A tryptophan on one strand of the target, a bacterial virulence factor domain-containing protein, is the landmark of this binding site. The site also includes a tyrosine, a loop phenylalanine and a helical stretch rich in acidic side chains. The binder is a 125-residue nanobody. All structures and binding outcomes here are computed predictions, and none has been measured in an experiment.

Target sequence: MAELTVIRWRDIPAQVTAKEGRTTARRLLPDRFQEAIDEAALRAGLFGTDDYLAEWQRDTKPCGDDLEAAVEEEATRIDTAYPVDVLETLARAGGLREGTPA

Starting design: QLQLQESGPGLVKPSETLSLTCTVSGGSVIAENVRTGWIRQPPGKGLEWIGHISHTGKTTYNPSLENRVTISVDTSKNQFSLKLSSVTAADTAVYYCARVVLTFEGDTVSLSEYRGQGTLVTVSS

This is the structural model for those sequences.
């Protein structure tokens, strides 16, 4: 069963992977995503701590058999859904969407 | 062997600018998964990240200091620096330069930190 995983720090995405057995595909998101995570972590007082590492999360769902197409589609969706102003707002809020528990 | 060495004055007068340089050997100050920056520890208190700079030149500063701090990189010397303006006695601390490496292996994220020995900077008349 092919599965797609989005890796995020709190509510900020960083990477998309897909895998089926031993076969994998991977797509890093544009630099602005990690830059937002860096700012969020420093503002939250977590950068360089064990708590920073504990905030990395994975969201997994089934995907189609064409792993490269699956990661490309999801990365494009995320890229479109998170313009710079959305990421800046998340970063200033410590990586948390309004009303989202930590 | 990766090493970081702080240099700069150990005594700074109030209202002046604290200026430190970190020289990196055994590794590049600039790399895609690397952040370089500064940590301090005031007497009797915990460690506090001051800020860091990425391979794209993006600086990120602790909000409590952000209006007084500048971090910059000189790639030709493999160095990065700290300037903290308008210092007071509250800025007396041991200052450490640091290099942080973020690694993504599959869906696992890890972080490695390399830190200098630290240098005491005293703010006093």
């Amino acid at each position: 069963m092919a599965e797609l995983t989005v890796i995020r720090w709190r509510d900020i995405p960083a990477q998309v992977t897909a895998k089926e057995g031993r076969t994998t595909a991977r797509r890093l998101l544009p630099d602005r995503f990690q830059e937002a995570i860096d700012e969020a972590a420093l503002r939250a007082g977590l950068f360089g701590t064990d708590d920073y590492l504990a905030e990395w999360q994975r969201d997994t769902k089934p995907c189609g058999d064409d792993l490269e197409a699956a990661v490309e589609e999801e990365a494009t969706r995320i890229d479109t859904a998170y313009p710079v102003d959305v990421l800046e707002t998340l970063a200033r809020a410590g990586g948390l969407r309004e009303g989202t528990p930590a | 062997q990766l090493q970081l060495q702080e240099s700069g004055p150990g005594l700074v007068k109030p209202s002046e600018t604290l200026s430190l340089t970190c020289t990196v050997s055994g590794g590049s100050v600039i790399a895609e998964n690397v952040r370089t920056g500064w940590i301090r520890q005031p007497p009797g208190k915990g460690l506090e990240w001051i800020g860091h700079i990425s391979h794209t030149g993006k600086t990120t500063y602790n909000p409590s200091l952000e209006n007084r701090v500048t971090i910059s990189v000189d790639t030709s010397k493999n160095q990065f620096s700290l300037k903290l303006s308008s210092v007071t006695a509250a800025d007396t601390a041991v200052y450490y330069c640091a290099r942080v490496v973020l690694t993504f292996e599959g869906d696992t994220v890890s972080l490695s930190e390399y830190r200098g020995q630290g240098t005491l900077v005293t703010v006093s008349s």

Residues are numbered sequentially along each chain, not by an antibody scheme. At the start, the binder's CDR3 rests F104 and V109 against that tryptophan, target W56, and L111 against target Y52. Binder R35 in CDR1 pairs with target D38, CDR2 lies along the acidic helix, and framework W49 covers target L42 and F47. Mutations are always in the binder, and each trial is built on and compared with the working design, the best one so far.

Trial 1 is a quick pass on S28P, T36N, T60N and E105R, which together seem neutral for predicted binding. Only position 60, in CDR2, touches the target steadily. Threonine lies against target E39 and L42, while the more polar asparagine keeps only E39. Binder R35 and W49 add contacts with target F47, which may offset that loss. The starting design remains the working design.

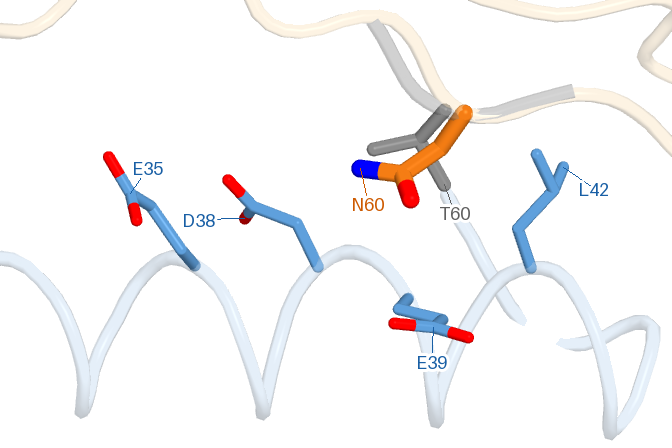
T60N beside target E35, D38, E39 and L42, with the old side chain in gray, the new one in orange and target residues in blue. In every panel, a dashed line is a polar contact in that particular model; the text goes by what most predictions agree on, which may be fewer bonds.

In trial 2, it seems from the prediction that the N33G variant binds more strongly than the working design. Neither residue at this CDR1 position has a steady target contact, but nearby binder R35 gains a hydrogen bond to target Q34. Glycine allows backbone shapes that other residues resist, so it may help the loop settle. N33G is carried forward.

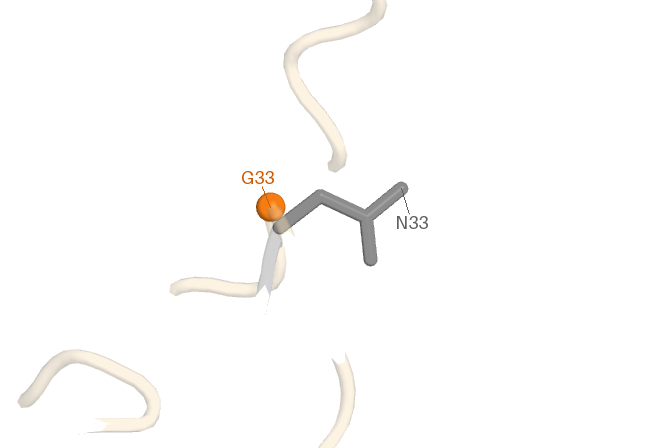
N33G, with no target residue near enough to be drawn.

For L102F, trial 3, the predicted outcome is a large loss of affinity. Leucine at this CDR3 position leans on target W56, whereas phenylalanine meets target F47 and Y52 instead. Binder R35 also loses its bond to target Q34 and presses against D38. In these surroundings, the larger ring apparently cannot take over leucine's place on the tryptophan. The mutation is not kept.

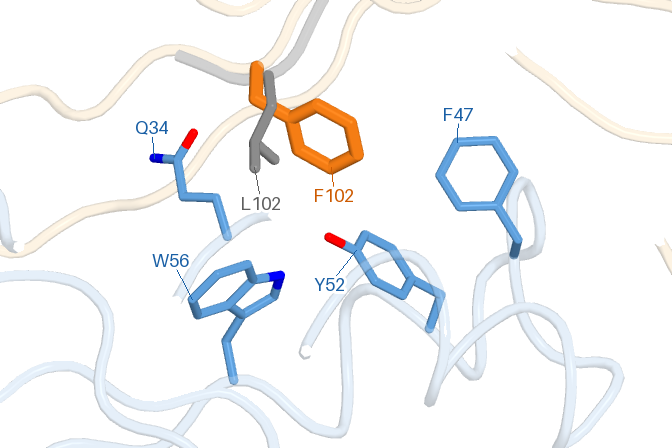
L102F among target Q34, F47, Y52 and W56.

Trial 4 combines R35H, T60R, L102R and L111V, which seem to hurt predicted binding badly. Binder H35 offers only a hydrogen bond to target D38, where arginine made a salt bridge and also reached Q34. The new R60 forms salt bridges with target E35 and E39 but leaves L42. Binder R102 pairs with target D38 and bonds to Y52 while staying on W56, and binder V111 keeps leucine's partners. Charged groups are costly to take out of water, which may be why the extra salt bridges do not rescue this set. It is discarded.

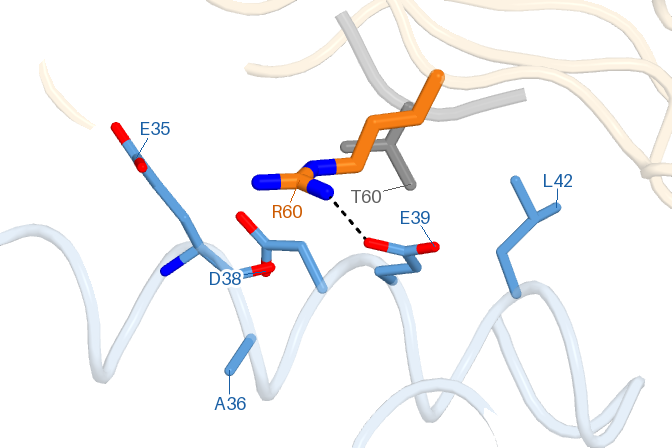
T60R beside target E35, A36, D38, E39 and L42.

The T60H, F104N and D107Q variant of trial 5 appears, as modelled, to bind less strongly than the working design. In CDR3, F104 spreads over target I7, A14, Q15, L28 and W56, and asparagine replaces all this with a hydrogen bond to Q15. Binder Q107 trades a salt bridge with target R58 for hydrogen bonds to T5, T17 and R58, while binder H60 bonds to target E39 and leaves L42. Lost nonpolar packing is a plausible cause, though no mutation is isolated. None is retained.

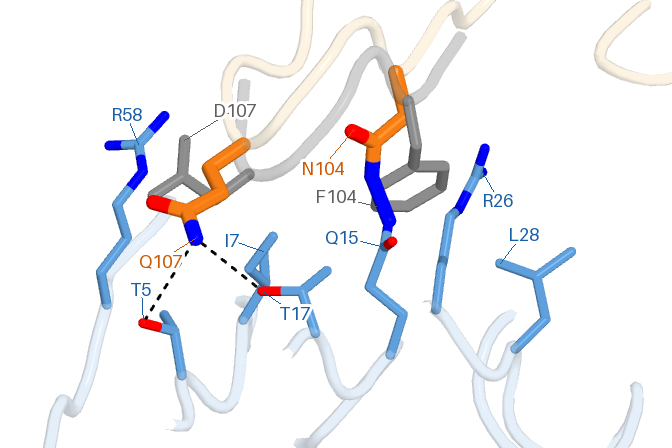
D107Q and F104N with target T5, I7, Q15, T17, R26, L28 and R58.

For trial 6, with V109P, L111Y and S112I in CDR3, the prediction is about no change in affinity. Proline touches target W56 as valine does, tyrosine keeps target Y52 while exchanging L53 for F47 and G48, and position 112 has no steady partner. Elsewhere the binder gains polar contacts with target D31 and R43, but R35 lets go of target Q34 and L102 of target W56. The changes may simply cancel, and the working design stands.

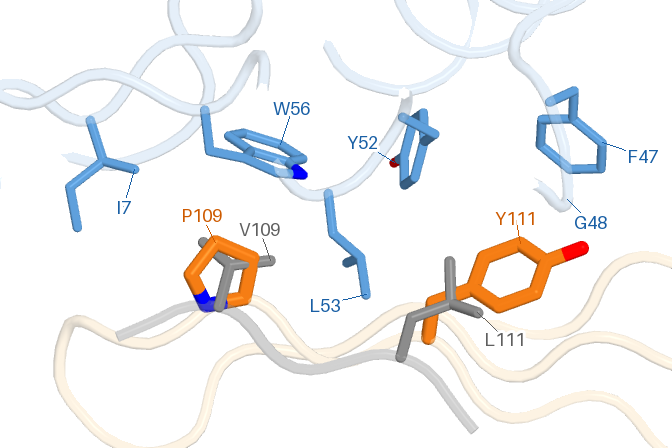
L111Y and V109P with target I7, F47, G48, Y52, L53 and W56.

A quick pass on S54L in trial 7 leaves predicted binding about the same. Serine at this CDR2 position has no lasting contact, while leucine reaches target E35. There seems to be room for a larger side chain beside the helix, although filling it brings no clear benefit alone. The working design is unchanged.

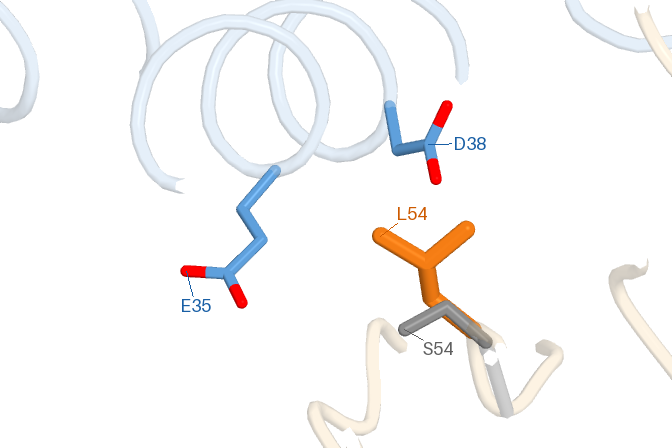
S54L beside target E35 and D38.

In trial 8, the variant with G33N, V109P and S112V is expected to bind less strongly than the working design. Binder position 109 stays on target W56, and positions 33 and 112 still lack steady contacts. However, binder R35 loses target Q34 and binder F104 loses target A14. Undoing the glycine of trial 2 is the likeliest cause, though the other mutations may contribute. G33 stays.

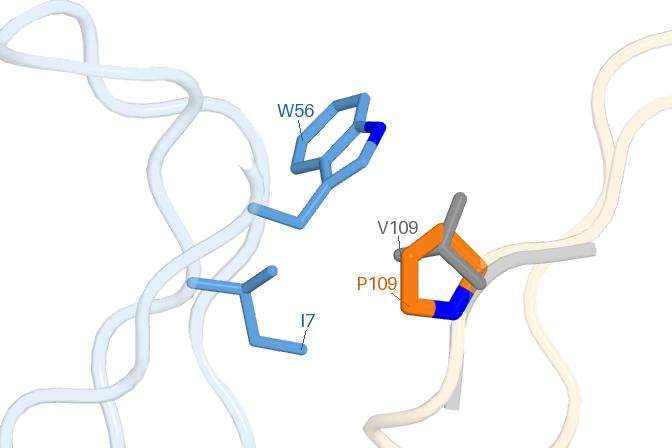
V109P beside target I7 and W56.

Trial 9 is R35K, and its predicted outcome is a loss of affinity. Lysine preserves the salt bridge with target D38 but not the hydrogen bond to Q34, and binder F104 slips off target A14. Arginine's branched tip can serve neighbouring partners at once, and in this setting lysine seems to find nothing to replace the one it loses. The working design keeps arginine.

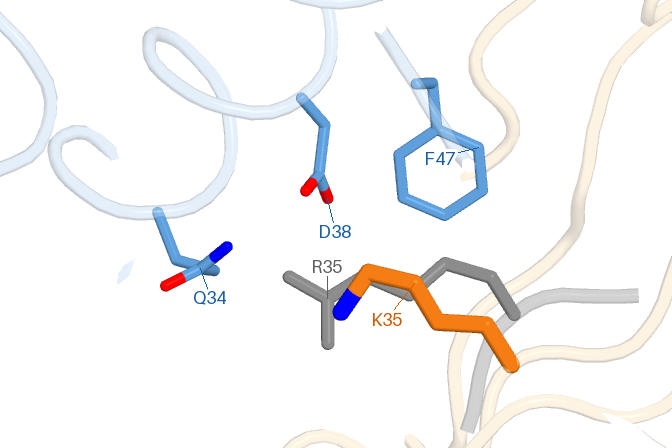
R35K with target Q34, D38 and F47.

Trial 10 brings K58R, G106P and V109I, which seem to hurt computed binding. The new CDR2 arginine adds a salt bridge to target E35, and isoleucine touches target I7 as well as W56. In CDR3, however, G106 has a backbone hydrogen bond to target Q15, whereas proline only grazes that area. Binder E105 takes up a backbone bond to Q15, and binder D107 stops packing against target I7 and R58 while pairing with K19. Proline may reshape the loop in a way that suits this design poorly, but its effect is not isolated. The set is dropped.

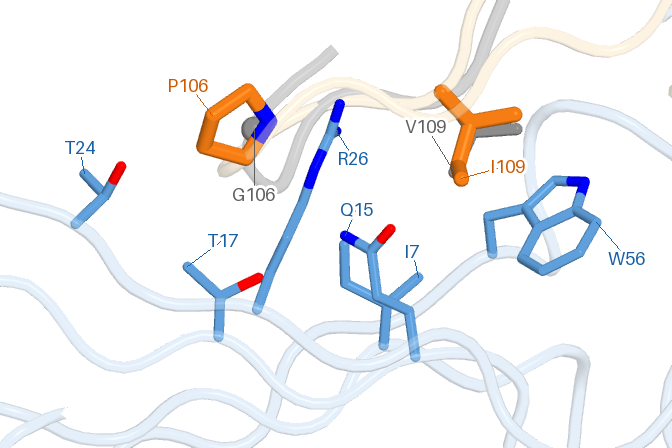
G106P and V109I with target I7, Q15, T17, T24, R26 and W56.

It seems that the R35H, H55Y, G106Q and L111K variant of trial 11 binds far less strongly than the working design in the prediction. It cannot be placed reliably on the target, so there are no new contacts to explain the result. The replaced R35 held target Q34 and D38, G106 held target Q15, and L111 held target Y52 and L53, while H55 had no steady partner. Nothing is carried forward.

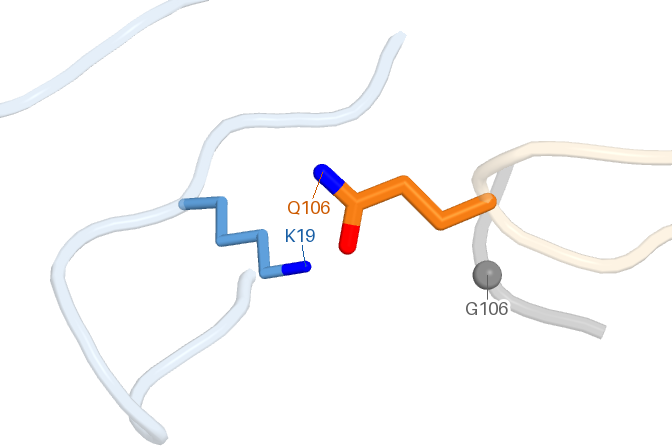
G106Q near target K19, with the variant laid onto the working design's pose.

For T36W, V109P and L111R, trial 12, the predicted outcome is lower affinity. The mutated sites explain little: position 36 has no steady contact, proline stays on target W56, and arginine keeps target Y52 and L53 while adding G48. The cost may be indirect, since binder R35 loses its bond to target Q34, and binder L102 and D107 lose their packing against target W56 and R58 respectively. These mutations are set aside.

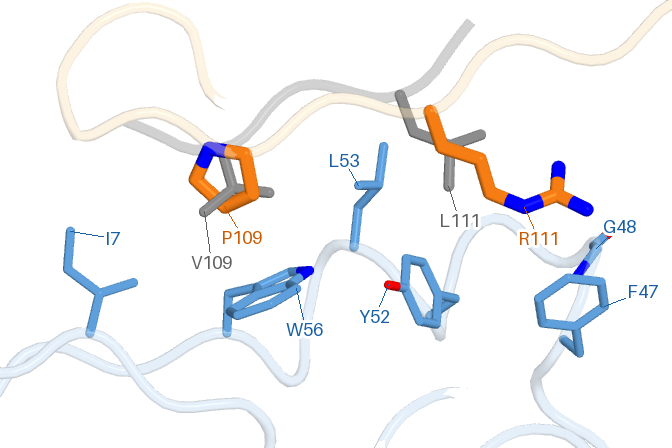
L111R and V109P with target I7, F47, G48, Y52, L53 and W56.

A quick pass on T60Y, E105L and L111Y in trial 13 points to weaker predicted binding. Binder Y60 keeps target D38 and E39 but exchanges L42 for E35. Binder Y111 has the same partners as leucine, and position 105 has none before or after. Binder H52 gains a hydrogen bond to target D38, and D107 leaves target I7. These modest shifts reveal no clear cause, and the working design stands.

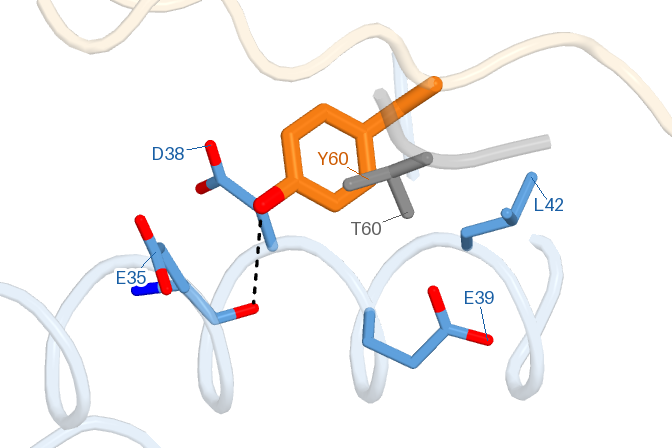
T60Y beside target E35, D38, E39 and L42.

In trial 14, the H52S, F104D and D107E variant is modelled as binding far less strongly than the working design. Its position on the target is too uncertain to read contacts from. The mutations remove the binder's H52 ring from target D38 and F47, put a charge where F104 covers a largely nonpolar patch, and lengthen the acid that pairs with target R58. As in trial 5, losing the phenylalanine is a reasonable suspect. The variant is discarded.

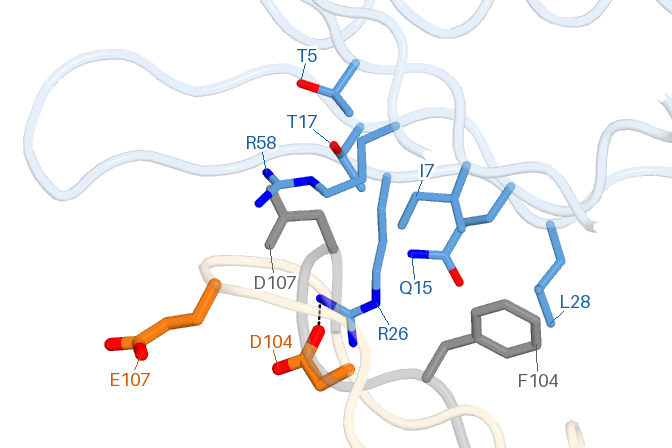
F104D and D107E with target T5, I7, Q15, T17, R26, L28 and R58.

Trial 15 combines S54L, T60F, L102F and L111E, and the predicted outcome is a gain of affinity. In CDR2, L54 reaches target Q34 and E35, which serine did not, and F60 keeps threonine's partners, target D38, E39 and L42, with a broader nonpolar face. In CDR3, F102 holds target W56 and adds Y52 and L53, while E111 gives up target Y52 and retains L53. Binder H52 now hydrogen bonds to target D38, and binder E32 touches target L28.

Alone, L102F was predicted to be very harmful and S54L neutral, so context matters. One reading is that replacing L111 makes room for the ring at 102, though no variant tests that pair alone. All four mutations enter the working design.

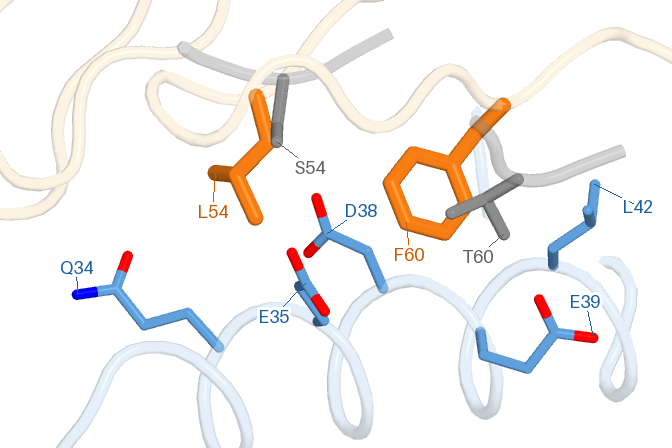
T60F and S54L along target Q34, E35, D38, E39 and L42.

Trial 16, a quick pass on K58R alone, seems neutral for predicted binding. Lysine lies against target E35, and arginine keeps that contact while forming salt bridges with E35 and E39. Such pairs may only repay the cost of displacing water. The binder keeps K58.

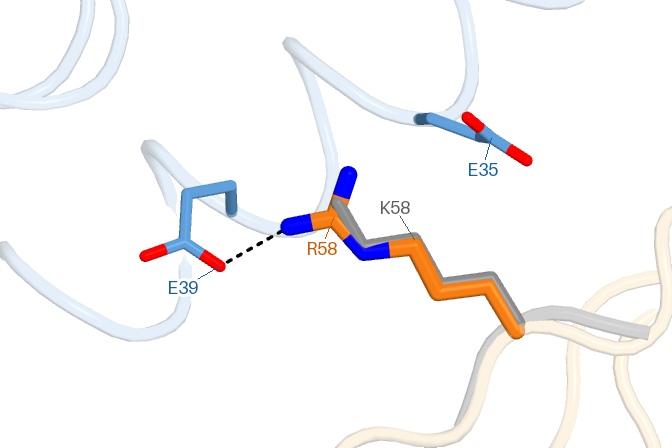
K58R beside target E35 and E39.

In trial 17, it seems from the prediction that the R35K, G106P and V109P variant binds more strongly than the working design. Binder R35 by now contacts only target D38, and lysine keeps that salt bridge while adding a hydrogen bond to target Y52. Binder G106 merely brushes target I7 and T17, whereas P106 and its neighbour E105 make backbone hydrogen bonds to target R58, replacing the one from D107. Binder P109 leaves target W56 and only skims R58. Binder F102 shifts from target Y52 toward L28 and Q34, and binder F104 comes off target W56.

Each of these mutations appeared earlier in a variant that fared worse. The prolines may stiffen a loop shape that suits the altered interface, but the credit cannot be divided. All three are kept.

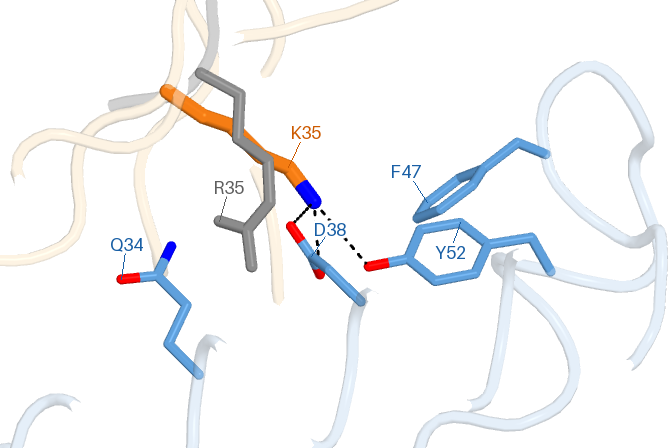
R35K with target Q34, D38, F47 and Y52.

This variant is the best overall, carrying N33G, R35K, S54L, T60F, L102F, G106P, V109P and L111E. It is predicted to bind far better than the starting design, with a confidently modelled interface.

Final design: QLQLQESGPGLVKPSETLSLTCTVSGGSVIAEGVKTGWIRQPPGKGLEWIGHILHTGKTFYNPSLENRVTISVDTSKNQFSLKLSSVTAADTAVYYCARVVFTFEPDTPSESEYRGQGTLVTVSS

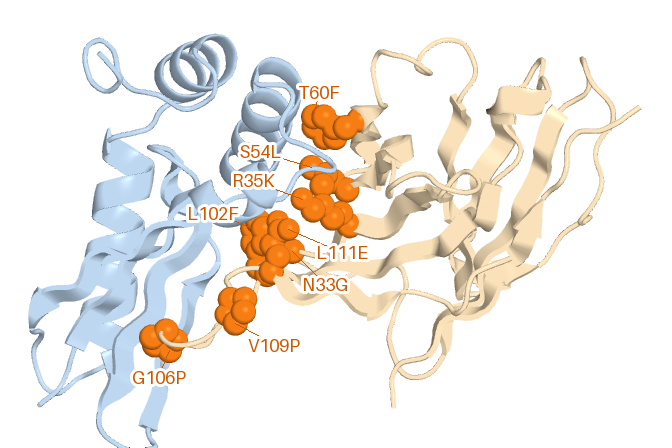
The whole final complex, with the target in pale blue, the binder in pale orange and side chains that differ from the start as orange spheres.

Along the target's acidic helix, the predictions favor a positive side chain at binder position 35 to pair with target D38: arginine in the earlier setting, or lysine where it also reaches target Y52. Glycine at binder position 33 helps without a steady contact of its own. In the best design, nonpolar L54 and F60 lie on the helix, binder H52, H55 and T56 hydrogen bond to target D38, D31 and E35 respectively, and binder W49 covers target L42 and F47.

On the strands, the predictions favor a hydrophobic residue at binder position 102 that stays on target W56, with phenylalanine retained at 104. The CDR3 backbone bonds to target Q15 and R58, and binder E111 engages target Y52 and W56. The prolines at 106 and 109, like F102, are supported only in combination.

The predictions argue against sets that put histidine at 35 or a small polar or acidic residue at 104, and they give no reason to add arginines merely because the target is acidic. They also favor retesting a rejected mutation once its surroundings have changed.